# Designing a minibinder against a Rudiviridae Holliday junction resolvase

A tyrosine on the first helix of the Rudiviridae Holliday junction resolvase sits at the centre of this site, where a loop and two helices of an 83-residue minibinder converge. Beside it, the binder's first strand pairs with a target strand. All structures and outcomes here are computed, and no experiment supports them.

Target sequence: MKNFRASGKYYEYKALDFLKQNGFFALRIPVSGTGKQPLPDIIAVRENTIYPIEVKSTSKNRIVIDDFQINKLFEFCKILSFCNCKPAILVFFKKYKNVILQEVYRNERTEIYFKK

Starting binder: NLNLIEEYDDDDDDDELIAEVISELMEEEGMSEDDAAQALVYAAAAAKGKAKGLSYKEKIKLLKKYAKKAYKLMKKGIDPLKQ

The two are predicted to dock like this:
Amino acid sequence: MKNFRASGKYYEYKALDFLKQNGFFALRIPVSGTGKQPLPDIIAVRENTIYPIEVKSTSKNRIVIDDFQINKLFEFCKILSFCNCKPAILVFFKKYKNVILQEVYRNERTEIYFKK
Amino acid sequence: NLNLIEEYDDDDDDDELIAEVISELMEEEGMSEDDAAQALVYAAAAAKGKAKGLSYKEKIKLLKKYAKKAYKLMKKGIDPLKQ
Repeated sequence: MKNFRASGKYYEYKALDFLKQNGFFALRIPVSGTGKQPLPDIIAVRENTIYPIEVKSTSKNRIVIDDFQINKLFEFCKILSFCNCKPAILVFFKKYKNVILQEVYRNERTEIYFKK
Repeated sequence: NLNLIEEYDDDDDDDELIAEVISELMEEEGMSEDDAAQALVYAAAAAKGKAKGLSYKEKIKLLKKYAKKAYKLMKKGIDPLKQ
């Protein structure tokens, strides 16, 4: 349990570095654990678009993001109605040493695969 | 349409190793968990290719060395990867 929290923070900071290297301005939002507000792990901006991002890591070649976590990203975008806001997921596929940043188009349970 | 796929080549994929280095940085250097995690990201990048063949304990020692260096730069507002 404690090990997952520390490694989770590591991957969130690693995601920030990846995003900055790819031309995003990005900030991490610390999760309090007591808030009910739809706050993503990261907010990133590029080319007049705001991306609320959930960060995941897995040793498998696929990951499932449940509808609750996806809904948080869509709810966040509702707050920013004046902006072009696009939910996204960032996944570290650790076994394959690959990171994928992918836009989410539907507010539902989502699977992301690494095909290699 | 956002779809980015990139390979990363760091010696940082072991969650147990990551957590142990973070714990030791917090305990020995007084870093917050956030600072230790961030410093370790820079340390893993700096250690690229230098951890090859090292034992688990030797990897910890190497990563802590680079994390301490990165932390000093972070406190000055300097990006450790641009040094």

That tyrosine is the target's Tyr10. Each variant carries mutations in the binder and is compared with the current lead, initially the starting design.

## The charged rim and the helical face

The variant D13S, D15N, E33M, D34N scores far below the starting design. In that design, binder Asp13 lies against target Lys94 and Lys97, while Asp15 forms a salt bridge with target Lys94, Glu33 with target Arg5 and Lys9, and Asp34 with target Lys9 and Arg28. The variant cannot be placed reliably on the target, probably because four negative charges disappear from a strongly basic site.

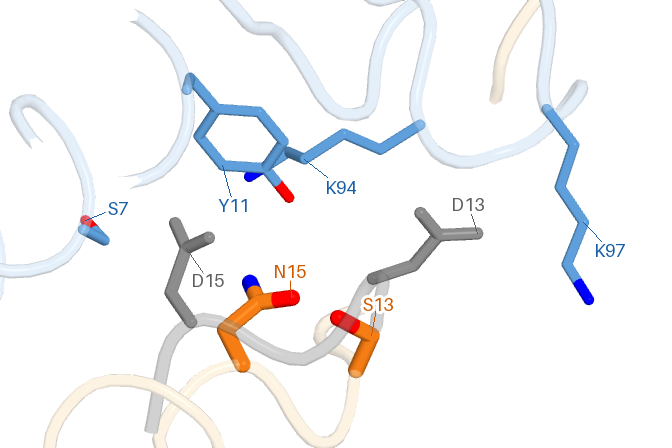
D15N and D13S, overlaid on the earlier pose near target Ser7, Lys94 and Lys97, with old side chains gray, new ones orange and target residues blue. In every panel, a dashed line is a polar contact in that particular model; the text goes by what most predictions agree on, which may be fewer bonds.

N3F with Q38E is expected to help, and this variant becomes the current lead. On the binder's strand, Asn3 only grazes the target, whereas Phe3 rests on target Ile100 and Gln102; binder Ile5 also gains target Phe114. Position 38, in the second helix, touches target Tyr13 both before and after. Added nonpolar burial is a plausible cause, although the charge of Glu38 may contribute.

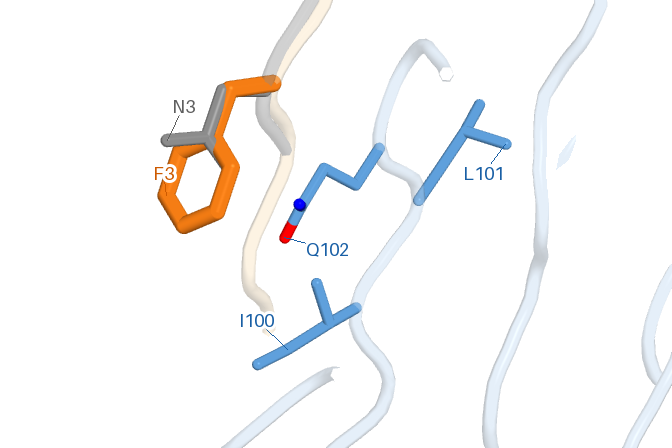
N3F beside target Ile100, Leu101 and Gln102.

Combining E7Q and V41D is expected to hurt badly. Binder position 7 has little contact in either form. Asp41 occupies the place of Val41 among target Tyr10, Tyr13 and Lys14, but brings a carboxylate close to target Asp17, and binder Asp34 loses its packing on target Tyr13. Repulsion and the cost of burying a charge are the likely problems.

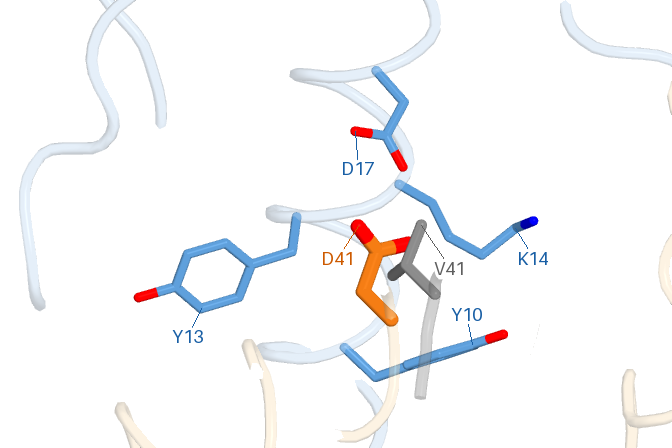
V41D among target Tyr10, Tyr13, Lys14 and Asp17.

A19D and A45K together score above the current lead and are carried forward. Both binder alanines contribute little direct contact. Asp19, in the first helix, meets target Phe4 and hydrogen-bonds to the backbone of target Ala6 and Ser7, as suits a carboxylate near the start of a helix. Lys45, in the second helix, forms a salt bridge with target Asp17. Either addition could account for the gain.

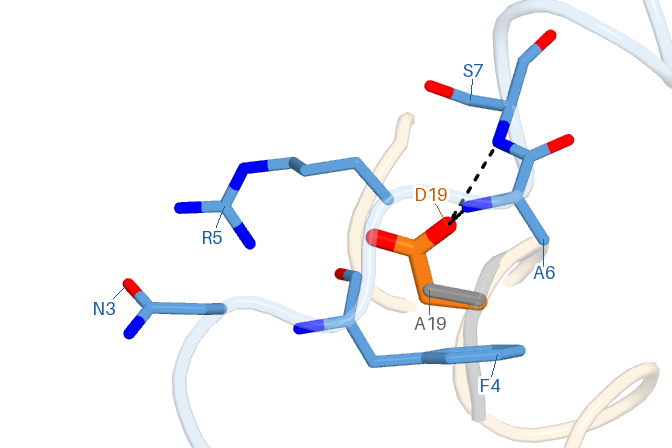
A19D beside the target segment from Asn3 to Ser7.

## The paired strand and its helical supports

With F3M, M26Y, A37L and K45N, the design falls far below the current lead. Binder Met3 leaves the Ile100 and Gln102 surface for target Tyr51, Leu101 and Glu103, while binder Leu2 loses target Phe24, Tyr51 and Leu101, suggesting that the strand has slid. In the binder's helices, Tyr26 gives up the contact of Met26 with target Phe4, Leu37 adds target Ala6, and Asn45 reduces the salt bridge with target Asp17 to a hydrogen bond.

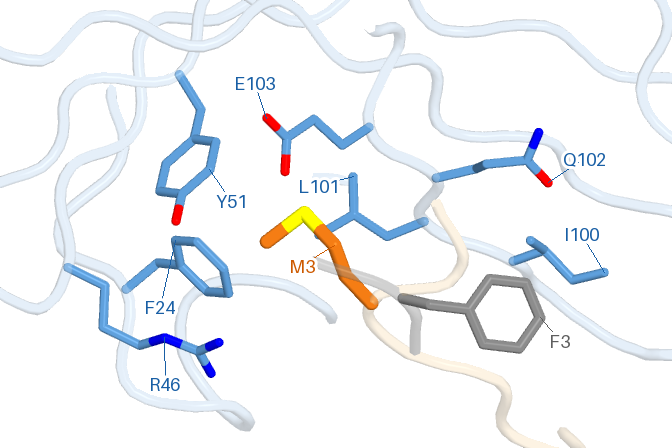
F3M with target Tyr51, Ile100, Leu101, Gln102 and Glu103.

The set D19A, E38Q, K45A, Y56R is expected to hurt. Binder Ala19 touches target Asn3 but cannot supply the hydrogen bonds of Asp19, and Ala45 no longer reaches target Asp17. Binder Asp12 also loses a salt bridge to target Lys14. Gln38 remains on target Tyr13, and position 56 stays off the interface. The result supports the value of the three reverted residues as a group.

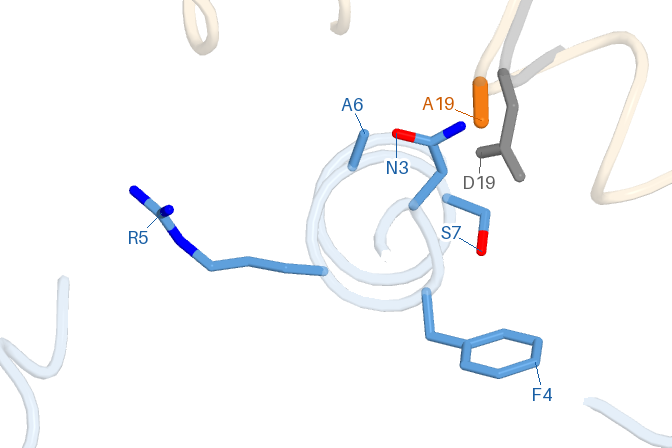
D19A near target Asn3, Phe4, Ala6 and Ser7.

A variant carrying E6L, E27D, D34H and K45E scores far below the current lead. Binder Leu6 keeps target Phe18 and the backbone pairing with target Val99, but lacks the hydrogen bond of Glu6 to target Asn22. His34 retains target Tyr13 while forfeiting the salt bridges to target Lys9 and Arg28, and Glu45 loses target Asp17. Position 27 makes no lasting contact either way. The combined loss of charge pairs probably matters.

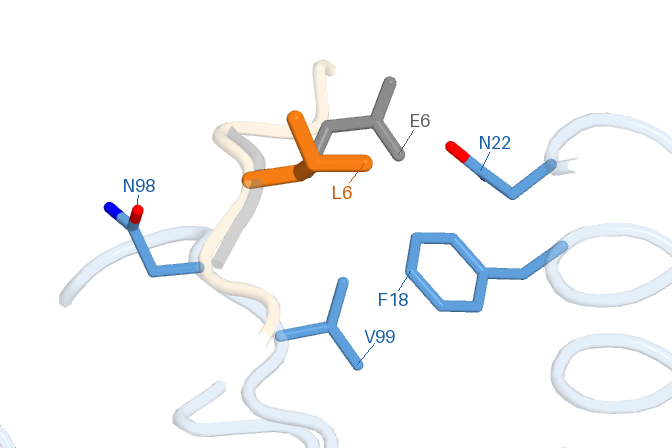
E6L beside target Phe18, Asn22 and Val99.

L4E plus E6D scores below the current lead. Binder Leu4 normally sits against target Phe18, Asn22, Phe24 and Leu101. Here both Glu4 and Asp6 hydrogen-bond to target Asn98 instead, abandoning their backbone pairing with target Leu101 and Val99. Binder Leu2 switches its backbone partner from target Glu103 to Leu101, so the strand appears to shift by two residues.

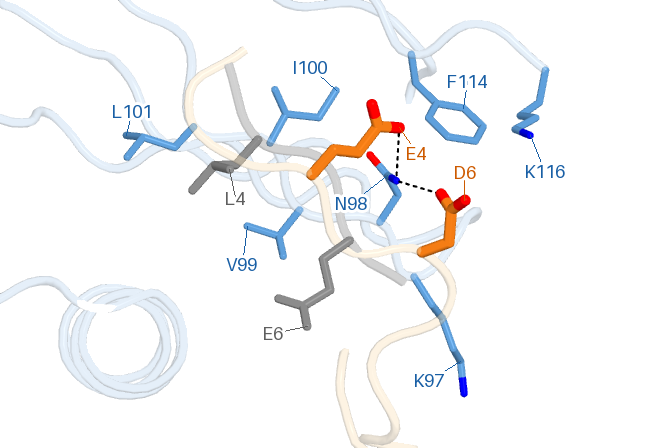
L4E and E6D along the target stretch from Lys97 to Leu101.

The mutations L4V, D10S, D34N and L40T are together expected to hurt. The shorter binder Val4 keeps its backbone pairing, but of the four side chains that Leu4 touches it reaches only target Phe18. Ser10 loses the salt bridge to target Lys14, and Asn34 trades two salt bridges for a hydrogen bond to target Arg28. Thr40 still touches target Tyr10, although binder Asp12 no longer does. Thinner packing and weaker electrostatics may both contribute.

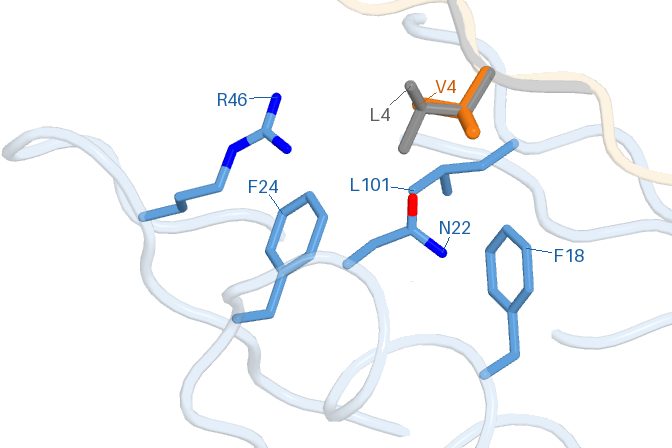
L4V facing target Phe18, Asn22, Phe24 and Leu101.

E6N, D15E, I18V and L81E leave the design below the current lead. Binder Asn6 loses the hydrogen bond to target Asn22, and Val18, one carbon smaller than isoleucine, loses target Tyr11. Glu15 preserves the salt bridge to target Lys94. Near the binder's C terminus, Glu81 replaces a marginal contact with a negative charge close to target Asp17, which is probably unfavorable.

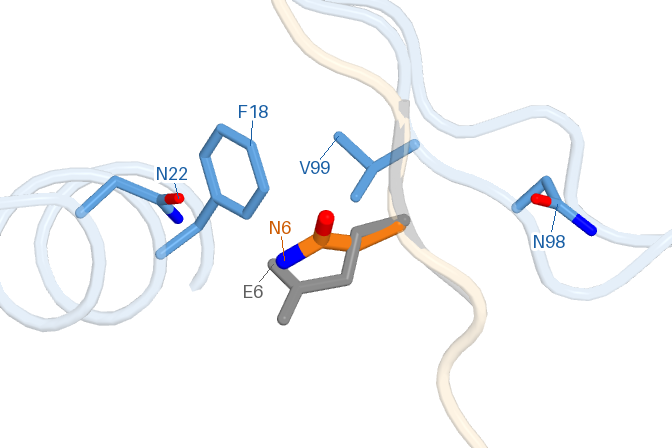
E6N near target Phe18, Asn22 and Val99.

A large drop in score follows L4E, E7K, E33R and A37N. Binder Glu4 again moves to target Asn98 and Ile100, and Lys7 pairs with the backbone of target Lys97, consistent with a displaced strand. Arg33 gives up the salt bridge to target Lys9, bonding instead to the backbone of target Arg5 and Ala6. Asn37 adds backbone bonds to target Ala6 and Tyr10. These new bonds apparently do not offset the other changes.

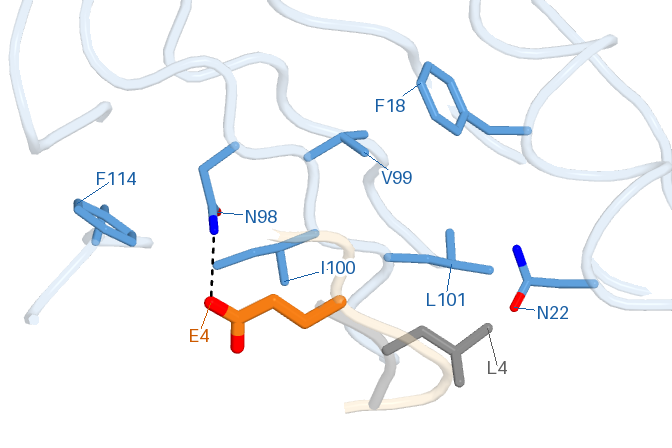
L4E with target Phe18, Asn98, Ile100 and Leu101.

## The helical face and the adjoining loop

D19Y with A44W is expected to hurt. Binder Tyr19 still meets target Phe4, but lacks the hydrogen bonds of Asp19 to the target backbone. Trp44 packs against target Tyr10, which Ala44 hardly reaches, while binder Asp10 loses a backbone bond to target Lys97. The extra aromatic surface seems a poor exchange for those polar contacts.

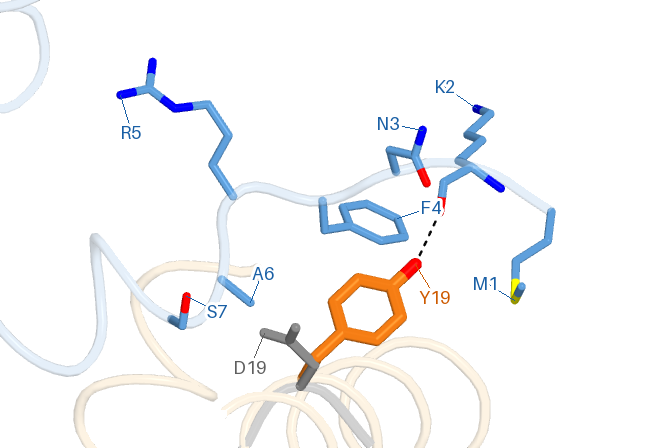
D19Y beside target Phe4, Ala6 and Ser7.

The E7D, E38R variant scores below the current lead. Binder Asp7 gains a hydrogen bond to target Asn98, Arg38 lies on target Tyr13 just as Glu38 does, and binder Ile5 loses target Phe114. The contacts offer no clear explanation, though a positive charge at position 38 may suit this basic site poorly.

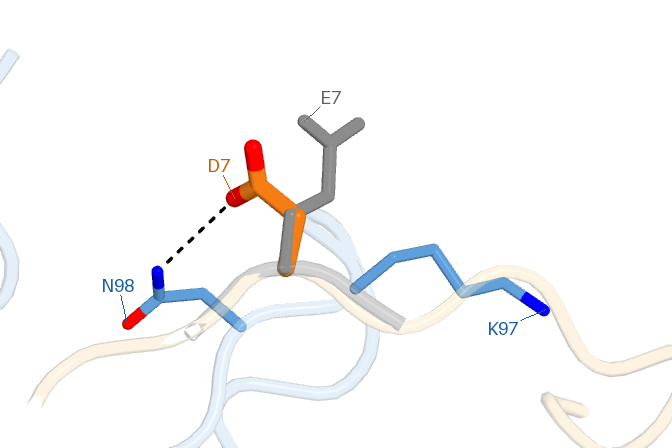
E7D next to target Lys97 and Asn98.

Although both are conservative, I22L and E38D together score below the current lead. Binder Leu22 keeps target Ala6 but loses the contact that Ile22 makes with target Phe4. Asp38 retains both the charge and the contact with target Tyr13. Side-chain shape may matter, as may aspartate's weaker tendency to form helices.

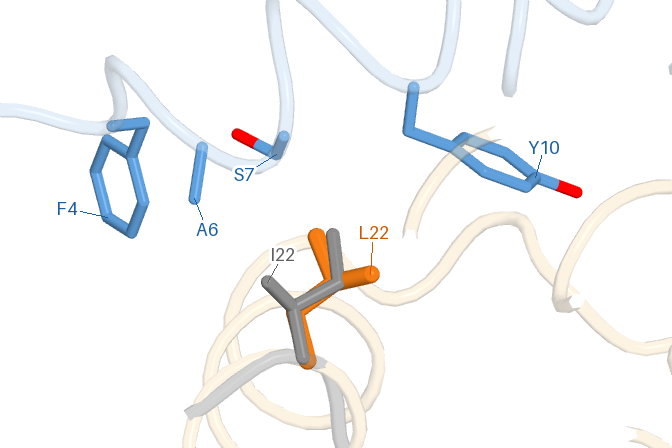
I22L near target Phe4, Ala6, Ser7 and Tyr10.

## The strand edge and its polar neighbors

N1H, I5T, S23K and L81N lift the score above the current lead, and all four are kept. Binder His1 preserves the hydrogen bond and packing of Asn1 with target Tyr105. Thr5 exchanges packing on target Ile100 and Phe114 for hydrogen bonds to target Asn98 and the Val99 backbone, while retaining a branched shape suited to strands. Asn81 hydrogen-bonds to target Asp17, and Lys23 gives up the contact of Ser23 with target Phe4. The new hydrogen bonds plausibly explain the gain, but no mutation is tested alone.

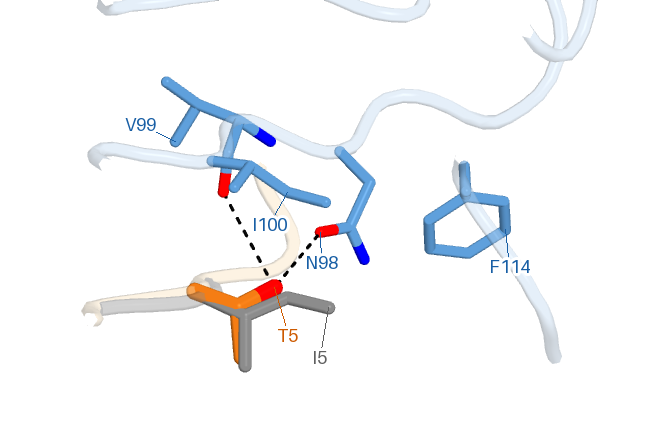
I5T beside target Asn98, Val99, Ile100 and Phe114.

L4E paired with E6Y scores about level with the current lead, which is retained. This time binder Glu4 keeps its backbone pairing with target Leu101 and forms a salt bridge with target Arg46. Tyr6 covers target Phe18, Asn22 and Val99, possibly replacing packing that Leu4 supplied, while binder Thr5 loses its hydrogen bonds. The effect of glutamate at position 4 therefore seems to depend on its neighbors.

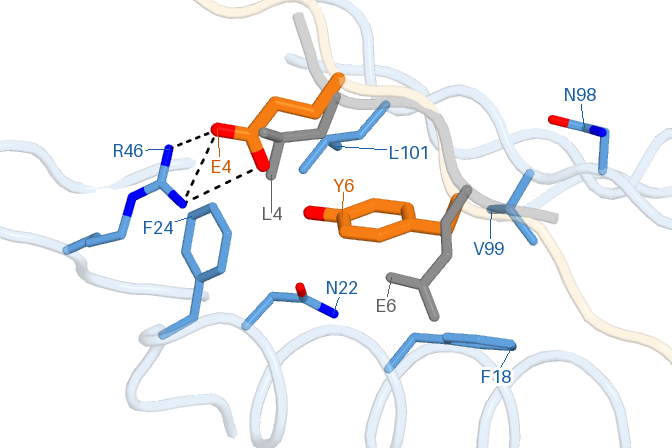
L4E and E6Y with target Phe18, Asn22, Arg46, Val99 and Leu101.

E6P with D19E makes no clear difference to the score and is not adopted. Binder Pro6, which has no backbone NH, loses the pairing with target Val99 and the contacts with target Phe18 and Asn22. The strand appears to shift, and binder His1 leaves target Tyr105. Meanwhile, Glu19 gains a salt bridge to target Arg5 and hydrogen-bonds to target Ser7. This may compensate, but the contacts do not fully explain the tolerance.

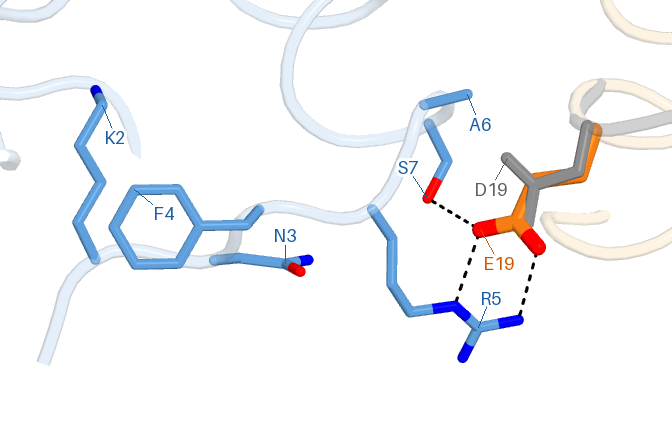
D19E beside target Asn3, Arg5 and Ser7.

## The complete interface

The best design carries N1H, N3F, I5T, A19D, S23K, Q38E, A45K and L81N. It scores far above the starting design, and its interface is predicted with confidence.

Final binder: HLFLTEEYDDDDDDDELIDEVIKELMEEEGMSEDDAAEALVYAAKAAKGKAKGLSYKEKIKLLKKYAKKAYKLMKKGIDPNKQ

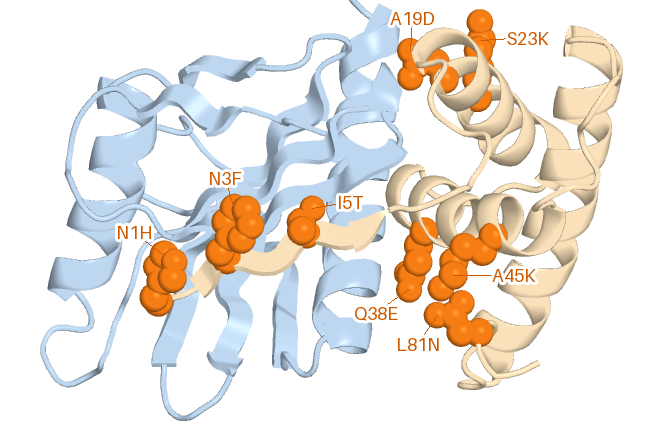
The final complex, with the target pale blue, the binder pale orange and side chains that differ from the start as orange spheres.

The predictions favor a binder strand paired along target Lys97 to Glu103. Binder Leu2 and Leu4 cover the patch around target Phe24 and Leu101, Phe3 rests on target Ile100, and Thr5 and Glu6 supply hydrogen bonds. Binder Tyr8, never varied, lies between target Lys14, Phe92 and Val99. Most variants that shift this strand score lower, although the one with proline at position 6 does not.

On the helical face, the models favor compact nonpolar side chains at binder positions 18, 22, 37, 40 and 41, around target Ala6, Tyr10 and Tyr13. They also favor acids at binder positions 10, 12, 15, 33 and 34, facing target Lys14, Lys94, Lys9 and Arg28, with further acids at 19, beside target Ser7, and at 38. Target Asp17 calls for a positive charge or hydrogen-bond donor, supplied by binder Lys45 and Asn81. The predictions argue against stripping the acidic rim, shrinking the nonpolar anchors, or placing acids at binder positions 41, 45 or 81 near target Asp17.